The binder covers a patch of β-strands on a DUF2958 domain-containing protein, along with the neighboring loops and part of a helix. Aromatic and aliphatic side chains share this surface with many aspartates and glutamates. The binder, an 82-residue miniprotein, meets it with its first and third helices.

Target sequence: MKLLPKKTREELPPLYSQDGKGGKQVAYVKLFTPDSNFTYWITEGGPIQDEQGKVVDFHLFALVEGFTRELGYVSLNELEEVLGPMGLPIERDLYWKPKTLAEIAPELFKDE

Starting binder: SEAKQKVYALTDKKALALHTLSKDKNATIEQFLDVIAEFEKIANELIAQDPDNAKSDKTRRDPFVRSAFRILLYYIAKWAQQ

Predicted structure:
Amino acid sequence: MKLLPKKTREELPPLYSQDGKGGKQVAYVKLFTPDSNFTYWITEGGPIQDEQGKVVDFHLFALVEGFTRELGYVSLNELEEVLGPMGLPIERDLYWKPKTLAEIAPELFKDE
Amino acid sequence: SEAKQKVYALTDKKALALHTLSKDKNATIEQFLDVIAEFEKIANELIAQDPDNAKSDKTRRDPFVRSAFRILLYYIAKWAQQ
Repeated sequence: MKLLPKKTREELPPLYSQDGKGGKQVAYVKLFTPDSNFTYWITEGGPIQDEQGKVVDFHLFALVEGFTRELGYVSLNELEEVLGPMGLPIERDLYWKPKTLAEIAPELFKDE
Repeated sequence: SEAKQKVYALTDKKALALHTLSKDKNATIEQFLDVIAEFEKIANELIAQDPDNAKSDKTRRDPFVRSAFRILLYYIAKWAQQ
């Protein structure tokens, strides 16, 4: 099963499209490491294309939880290759219901 | 803001540059670092000049530069496996 199927990638808001929304940004996809403590709540995604229009990577904007919770951009090429300490790949939460970043991590958006 | 749109375009351009370097068996670590150094310098100048930056949206300003280093490390690793 693909980590981020084509339909899922096409349904994500484009990169940068939720800029300015702060905690109101919606995470439509949740990825997680089944054998460690990383979680990725993805709000946006878009293709990285070469001069011919060929997609060479797909970049995501996400709230990433591991040791701390931080927002960042992540490469899908990398995520598809990550293996945890038990050799398990990253998985997509198939039961995820979209939530705002403020609902997920209210402590990060308390000045809103 | 116009400054943020320039940073976004620069981010996409540098992401492609990192991928391209990762496929070049003759690339050097210095070339990877130069891509990020140019991005960091220009992005910081554009962000500092952006009047909207005074509103300090941690969701975007901090990630632009920090995330570039994480993606850099991935593409360096891909290149080193060749």

All structures and binding outcomes here are computational predictions, and none comes from an assay. Each variant is compared with the reference, the best design up to that point, which at first is the starting binder.

## Ile71→Tyr

Ile71→Tyr makes no real difference to predicted complex formation. The isoleucine, on helix 3, only grazes the target's His59 and Tyr73. Tyrosine rests against both, hydrogen-bonds to His59 and reaches target Val74 and Ser75, yet the added contacts bring no clear advantage.

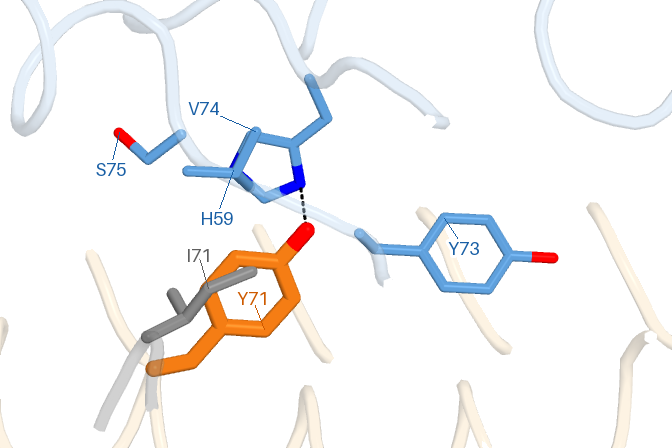
Ile71→Tyr, with the old side chain in gray, the new one in orange, and target His59, Tyr73, Val74 and Ser75 in blue. Throughout, dashed lines are the polar contacts of just the one model drawn; the text goes by what most predictions agree on, which may be fewer bonds.

## Tyr8→Glu

All told, the Tyr8→Glu variant is predicted to bind about as well as the reference. On helix 1, Tyr8 lies against the target's loop residues Tyr16 and Asp19 and hydrogen-bonds to the latter. Glutamate keeps only the Tyr16 contact, suggesting that this position's link to Asp19 is dispensable.

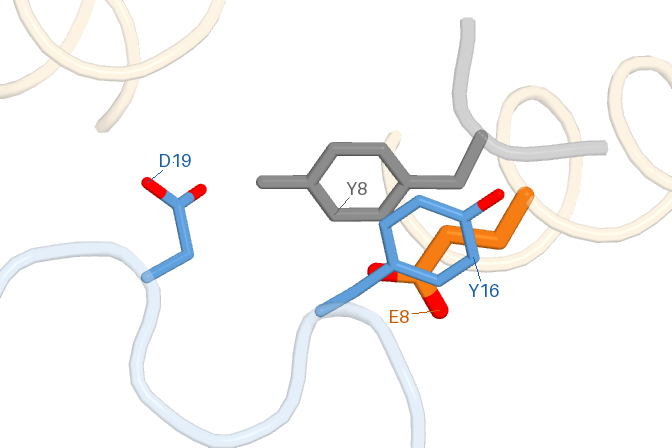
Tyr8→Glu beside target Tyr16 and Asp19.

## Tyr74→Trp

Predicted binding is preserved under Tyr74→Trp. The helix 3 tyrosine leans on target Asn77 and Glu78, with hydrogen bonds to the Asn77 backbone and to Glu81. Tryptophan retains the packing without either bond, so the ring may matter more than the hydroxyl.

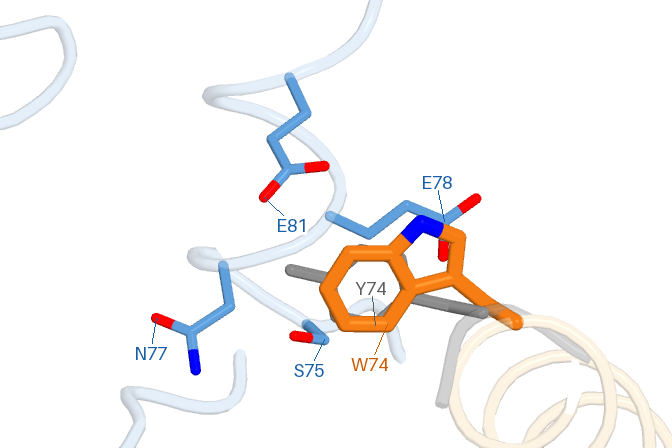
Tyr74→Trp with target Ser75, Asn77, Glu78 and Glu81.

## Tyr8→Ile

With Tyr8→Ile, the binder likely ranks below the reference in predicted affinity. Like glutamate, isoleucine touches target Tyr16 and gives up Asp19. This time, however, binder Asp12 also loses its hydrogen bond to Tyr16, which may explain the difference.

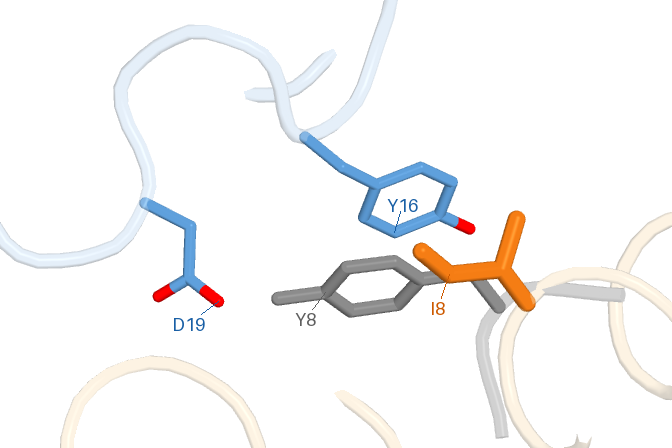
Tyr8→Ile beside target Tyr16 and Asp19.

## Thr59→Val

Thr59→Val is expected to leave the binder about as potent as the reference. The helix 3 threonine touches target Leu71, whereas valine finds no lasting partner. Binder Arg60 loses its salt bridge to target Glu44, and binder Arg66 its hydrogen bond to the Leu71 backbone, at no evident cost.

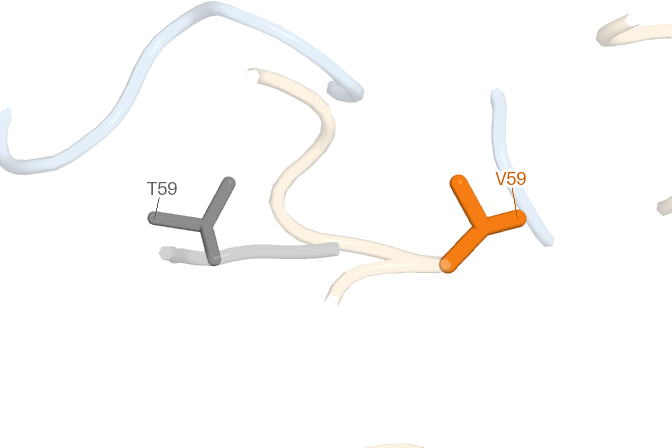
Thr59→Val, with the old binder overlaid on the new pose and no target residue near enough to draw.

## Lys78→His

Judged against the reference, the Lys78→His variant has a looser predicted hold. Lysine, late in helix 3, forms a salt bridge with target Glu81, which the shorter, mostly neutral histidine hardly reaches. The missing charge may be responsible, though binder Arg66 also loses its bonds to target Glu70 and Leu71, and binder Tyr74 its bond to Glu81.

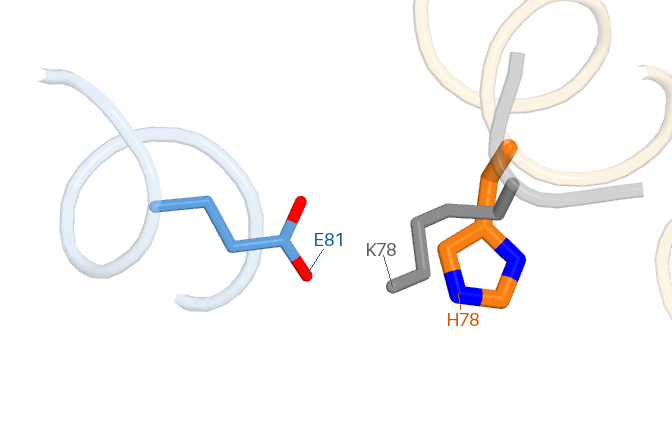
Lys78→His next to target Glu81.

## Tyr74→Asp

For Tyr74→Asp, the predicted consequence is a large loss of binding. The variant cannot be placed reliably on the target, so its contacts are unknown. Plausibly, it suffers from trading an aromatic ring for a negative charge near the target's Glu78 and Glu81.

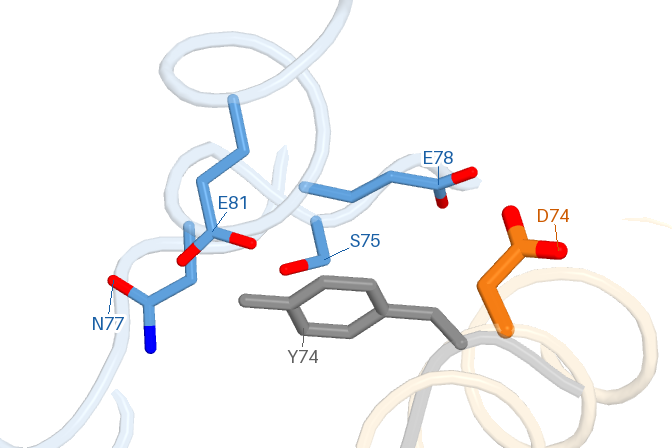
Tyr74→Asp overlaid on the reference pose, with target Ser75, Asn77, Glu78 and Glu81.

## Pro63→Ala

Overall, the Pro63→Ala variant is predicted to bind more strongly, and it becomes the reference. Proline sits against target Phe61, Leu71 and Tyr73, while alanine touches only Leu71, so contacts do not explain the gain. Proline lacks the backbone NH that helical hydrogen bonding needs, and alanine may simply make helix 3 more stable.

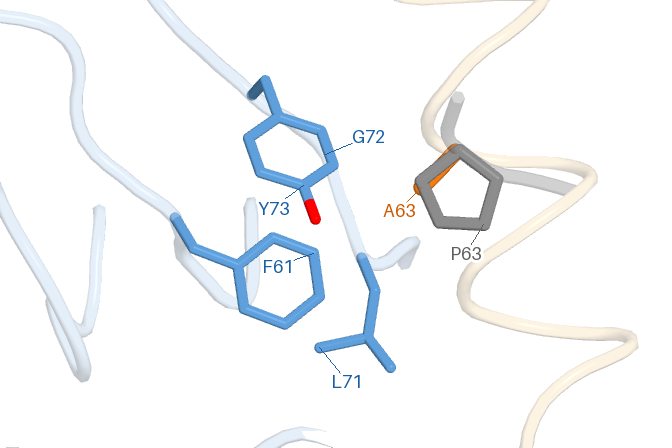
Pro63→Ala facing target Phe61, Leu71, Gly72 and Tyr73.

## His19→Leu

Modelled binding is impaired by His19→Leu, relative to the new Ala63 reference. Both side chains reach from helix 1 to target Val56, leaving the cause unclear. Histidine's polarity may better suit a site near the target's Asp57 and Asn77.

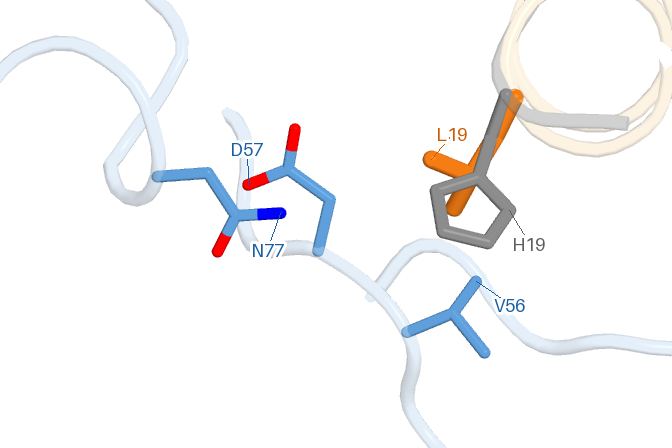
His19→Leu with target Val56, Asp57 and Asn77.

## Phe64→Tyr

With Phe64→Tyr, the design is expected to rank below the reference as a binder. Either ring on helix 3 meets target Tyr73. Elsewhere, binder Ala63 gains contact with target Phe61, and binder Lys4 loses its salt bridge to target Asp19. The added hydroxyl may be poorly accommodated, but the contacts do not settle this.

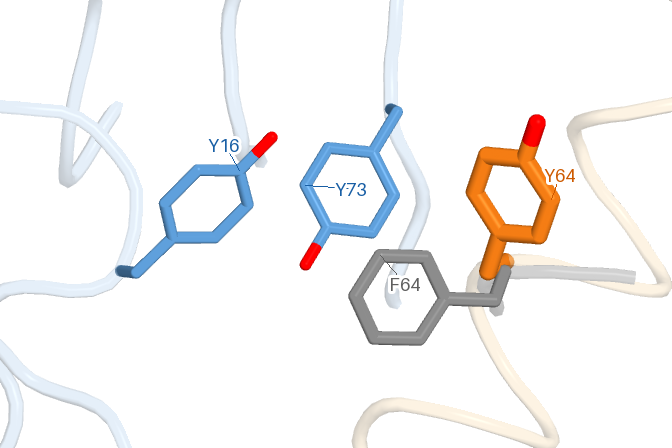
Phe64→Tyr near target Tyr16 and Tyr73.

## Asp12→Val

Asp12→Val is predicted to make the binder less potent. The helix 1 aspartate hydrogen-bonds to target Tyr16, while valine merely brushes target Pro47 and Ile48. Binder Thr11 also lets go of Tyr16, and binder Tyr8 loses its bond to target Asp19, suggesting a poorer fit along this loop.

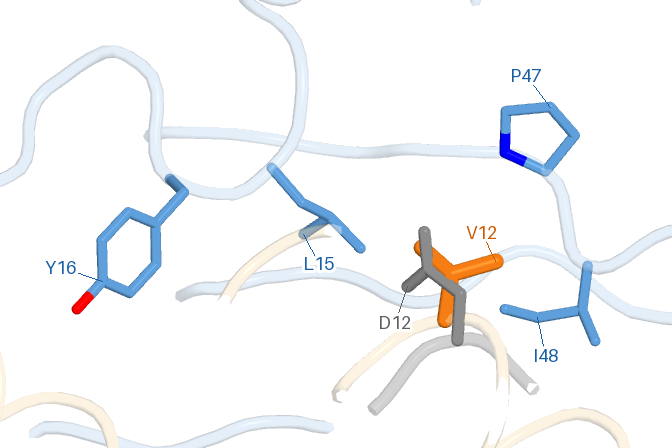
Asp12→Val among target Leu15, Tyr16, Pro47 and Ile48.

## Asp12→Trp

Next to the reference, the Asp12→Trp variant's computed grip is looser. Tryptophan settles against target Ile48 and Gln49, but the hydrogen bond to target Tyr16 is again absent. Two very different replacements share this loss, which points to the bond as aspartate's main contribution.

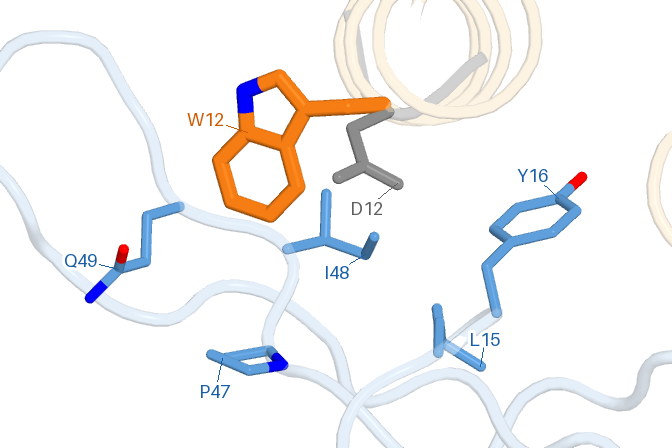
Asp12→Trp among target Leu15, Tyr16, Pro47, Ile48 and Gln49.

## Asp57→Leu

Asp57→Leu brings a large gain in predicted complex formation and joins Ala63 in the reference. The binder's Asp57, on helix 3, holds a negative charge close to target Asp19. Leucine scarcely touches that residue, so relief of repulsion is a likelier explanation than new packing.

Other contacts shift too. Binder Arg70 gains a hydrogen bond to the target's Tyr73 backbone as binder Ser67 loses one, and binder Lys4 drops its salt bridge to Asp19.

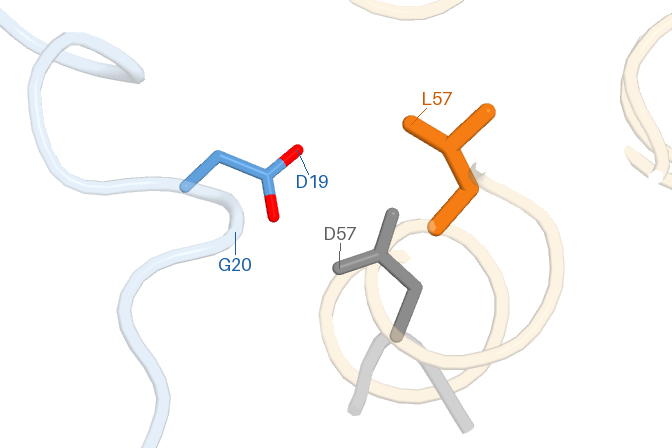
Asp57→Leu beside target Asp19 and Gly20.

## Ser67→Val

Under Ser67→Val, predicted binding is weaker than that of the updated reference. Both residues contact target Tyr73 from helix 3, but with valine, binder Arg70 loses its bond to the Tyr73 backbone. The branched side chain may hinder the helix's close approach to the strand.

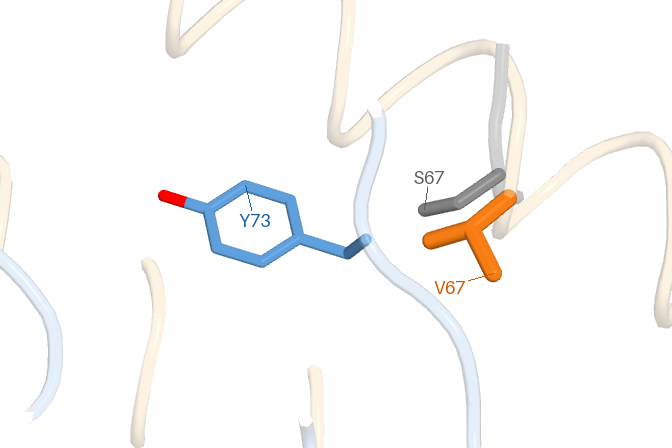
Ser67→Val against target Tyr73.

## Arg60→Asn

With Arg60→Asn, the binder likely falls below the reference in computed affinity. From helix 3, arginine forms salt bridges with target Asp19 and Glu44, hydrogen-bonds to Gln25 and Tyr73, and lies against Phe61. Asparagine keeps only the Tyr73 bond, presumably lacking the reach and charge for the rest.

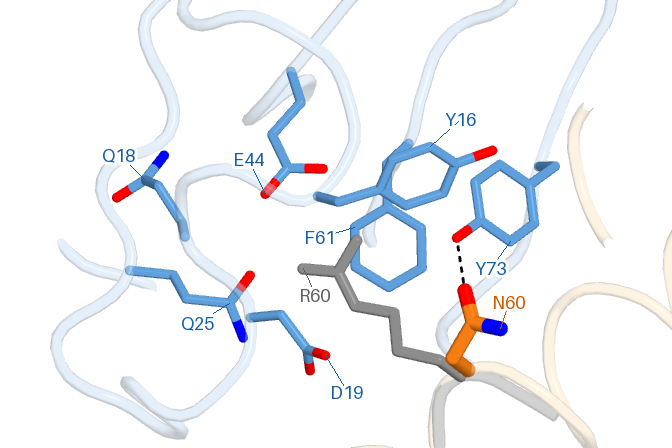
Arg60→Asn with target residues including Asp19, Gln25, Glu44, Phe61 and Tyr73.

## Tyr74→Phe

Tyr74→Phe is expected to leave potency about the same, so the reference keeps its tyrosine. In this background, both rings only skim target Glu78 and Glu81. As with tryptophan, the hydroxyl appears unnecessary.

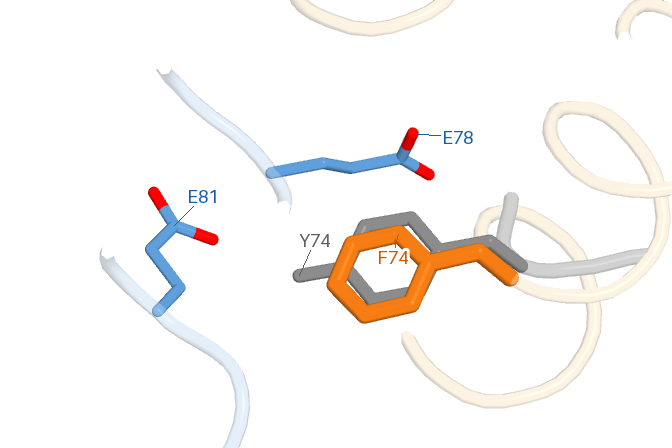
Tyr74→Phe near target Glu78 and Glu81.

## What the target wants

The best design overall is Pro63→Ala + Asp57→Leu. It has a confidently modelled interface and ranks far above the starting binder in predicted binding.

Final binder: SEAKQKVYALTDKKALALHTLSKDKNATIEQFLDVIAEFEKIANELIAQDPDNAKSLKTRRDAFVRSAFRILLYYIAKWAQQ

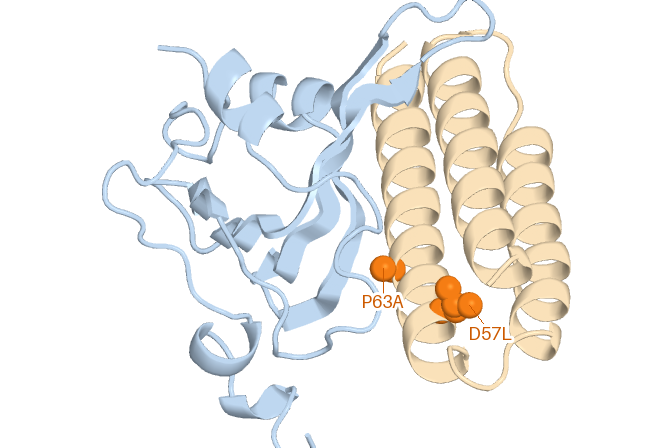
The final complex, with the target in pale blue, the binder in pale orange, and the Ala63 and Leu57 side chains as orange spheres.

The predictions favor a binder that complements the target's acidic surface. On helix 3, that means a long, positive Arg60 reaching target Asp19 and Glu44, an uncharged residue such as leucine at 57, and lysine over histidine at 78. Binder Arg66 and Arg70 also pair with target Glu70 and Glu78, though no substitution tests them.

Around target Tyr73, the preferred binder residues are a helix-friendly alanine at 63, phenylalanine at 64 and a small serine at 67. On helix 1, the predictions favor Asp12 hydrogen-bonded to target Tyr16, tyrosine or glutamate at 8, and histidine at 19. There is some freedom at binder positions 59 and 71, and 74 accepts each aromatic ring tried.

Above all, the predictions argue against aspartate at binder positions 57 and 74, close to the target's carboxylates. They also disfavor proline at 63 and hydrophobic replacements for the polar residues at 12, 19 and 67.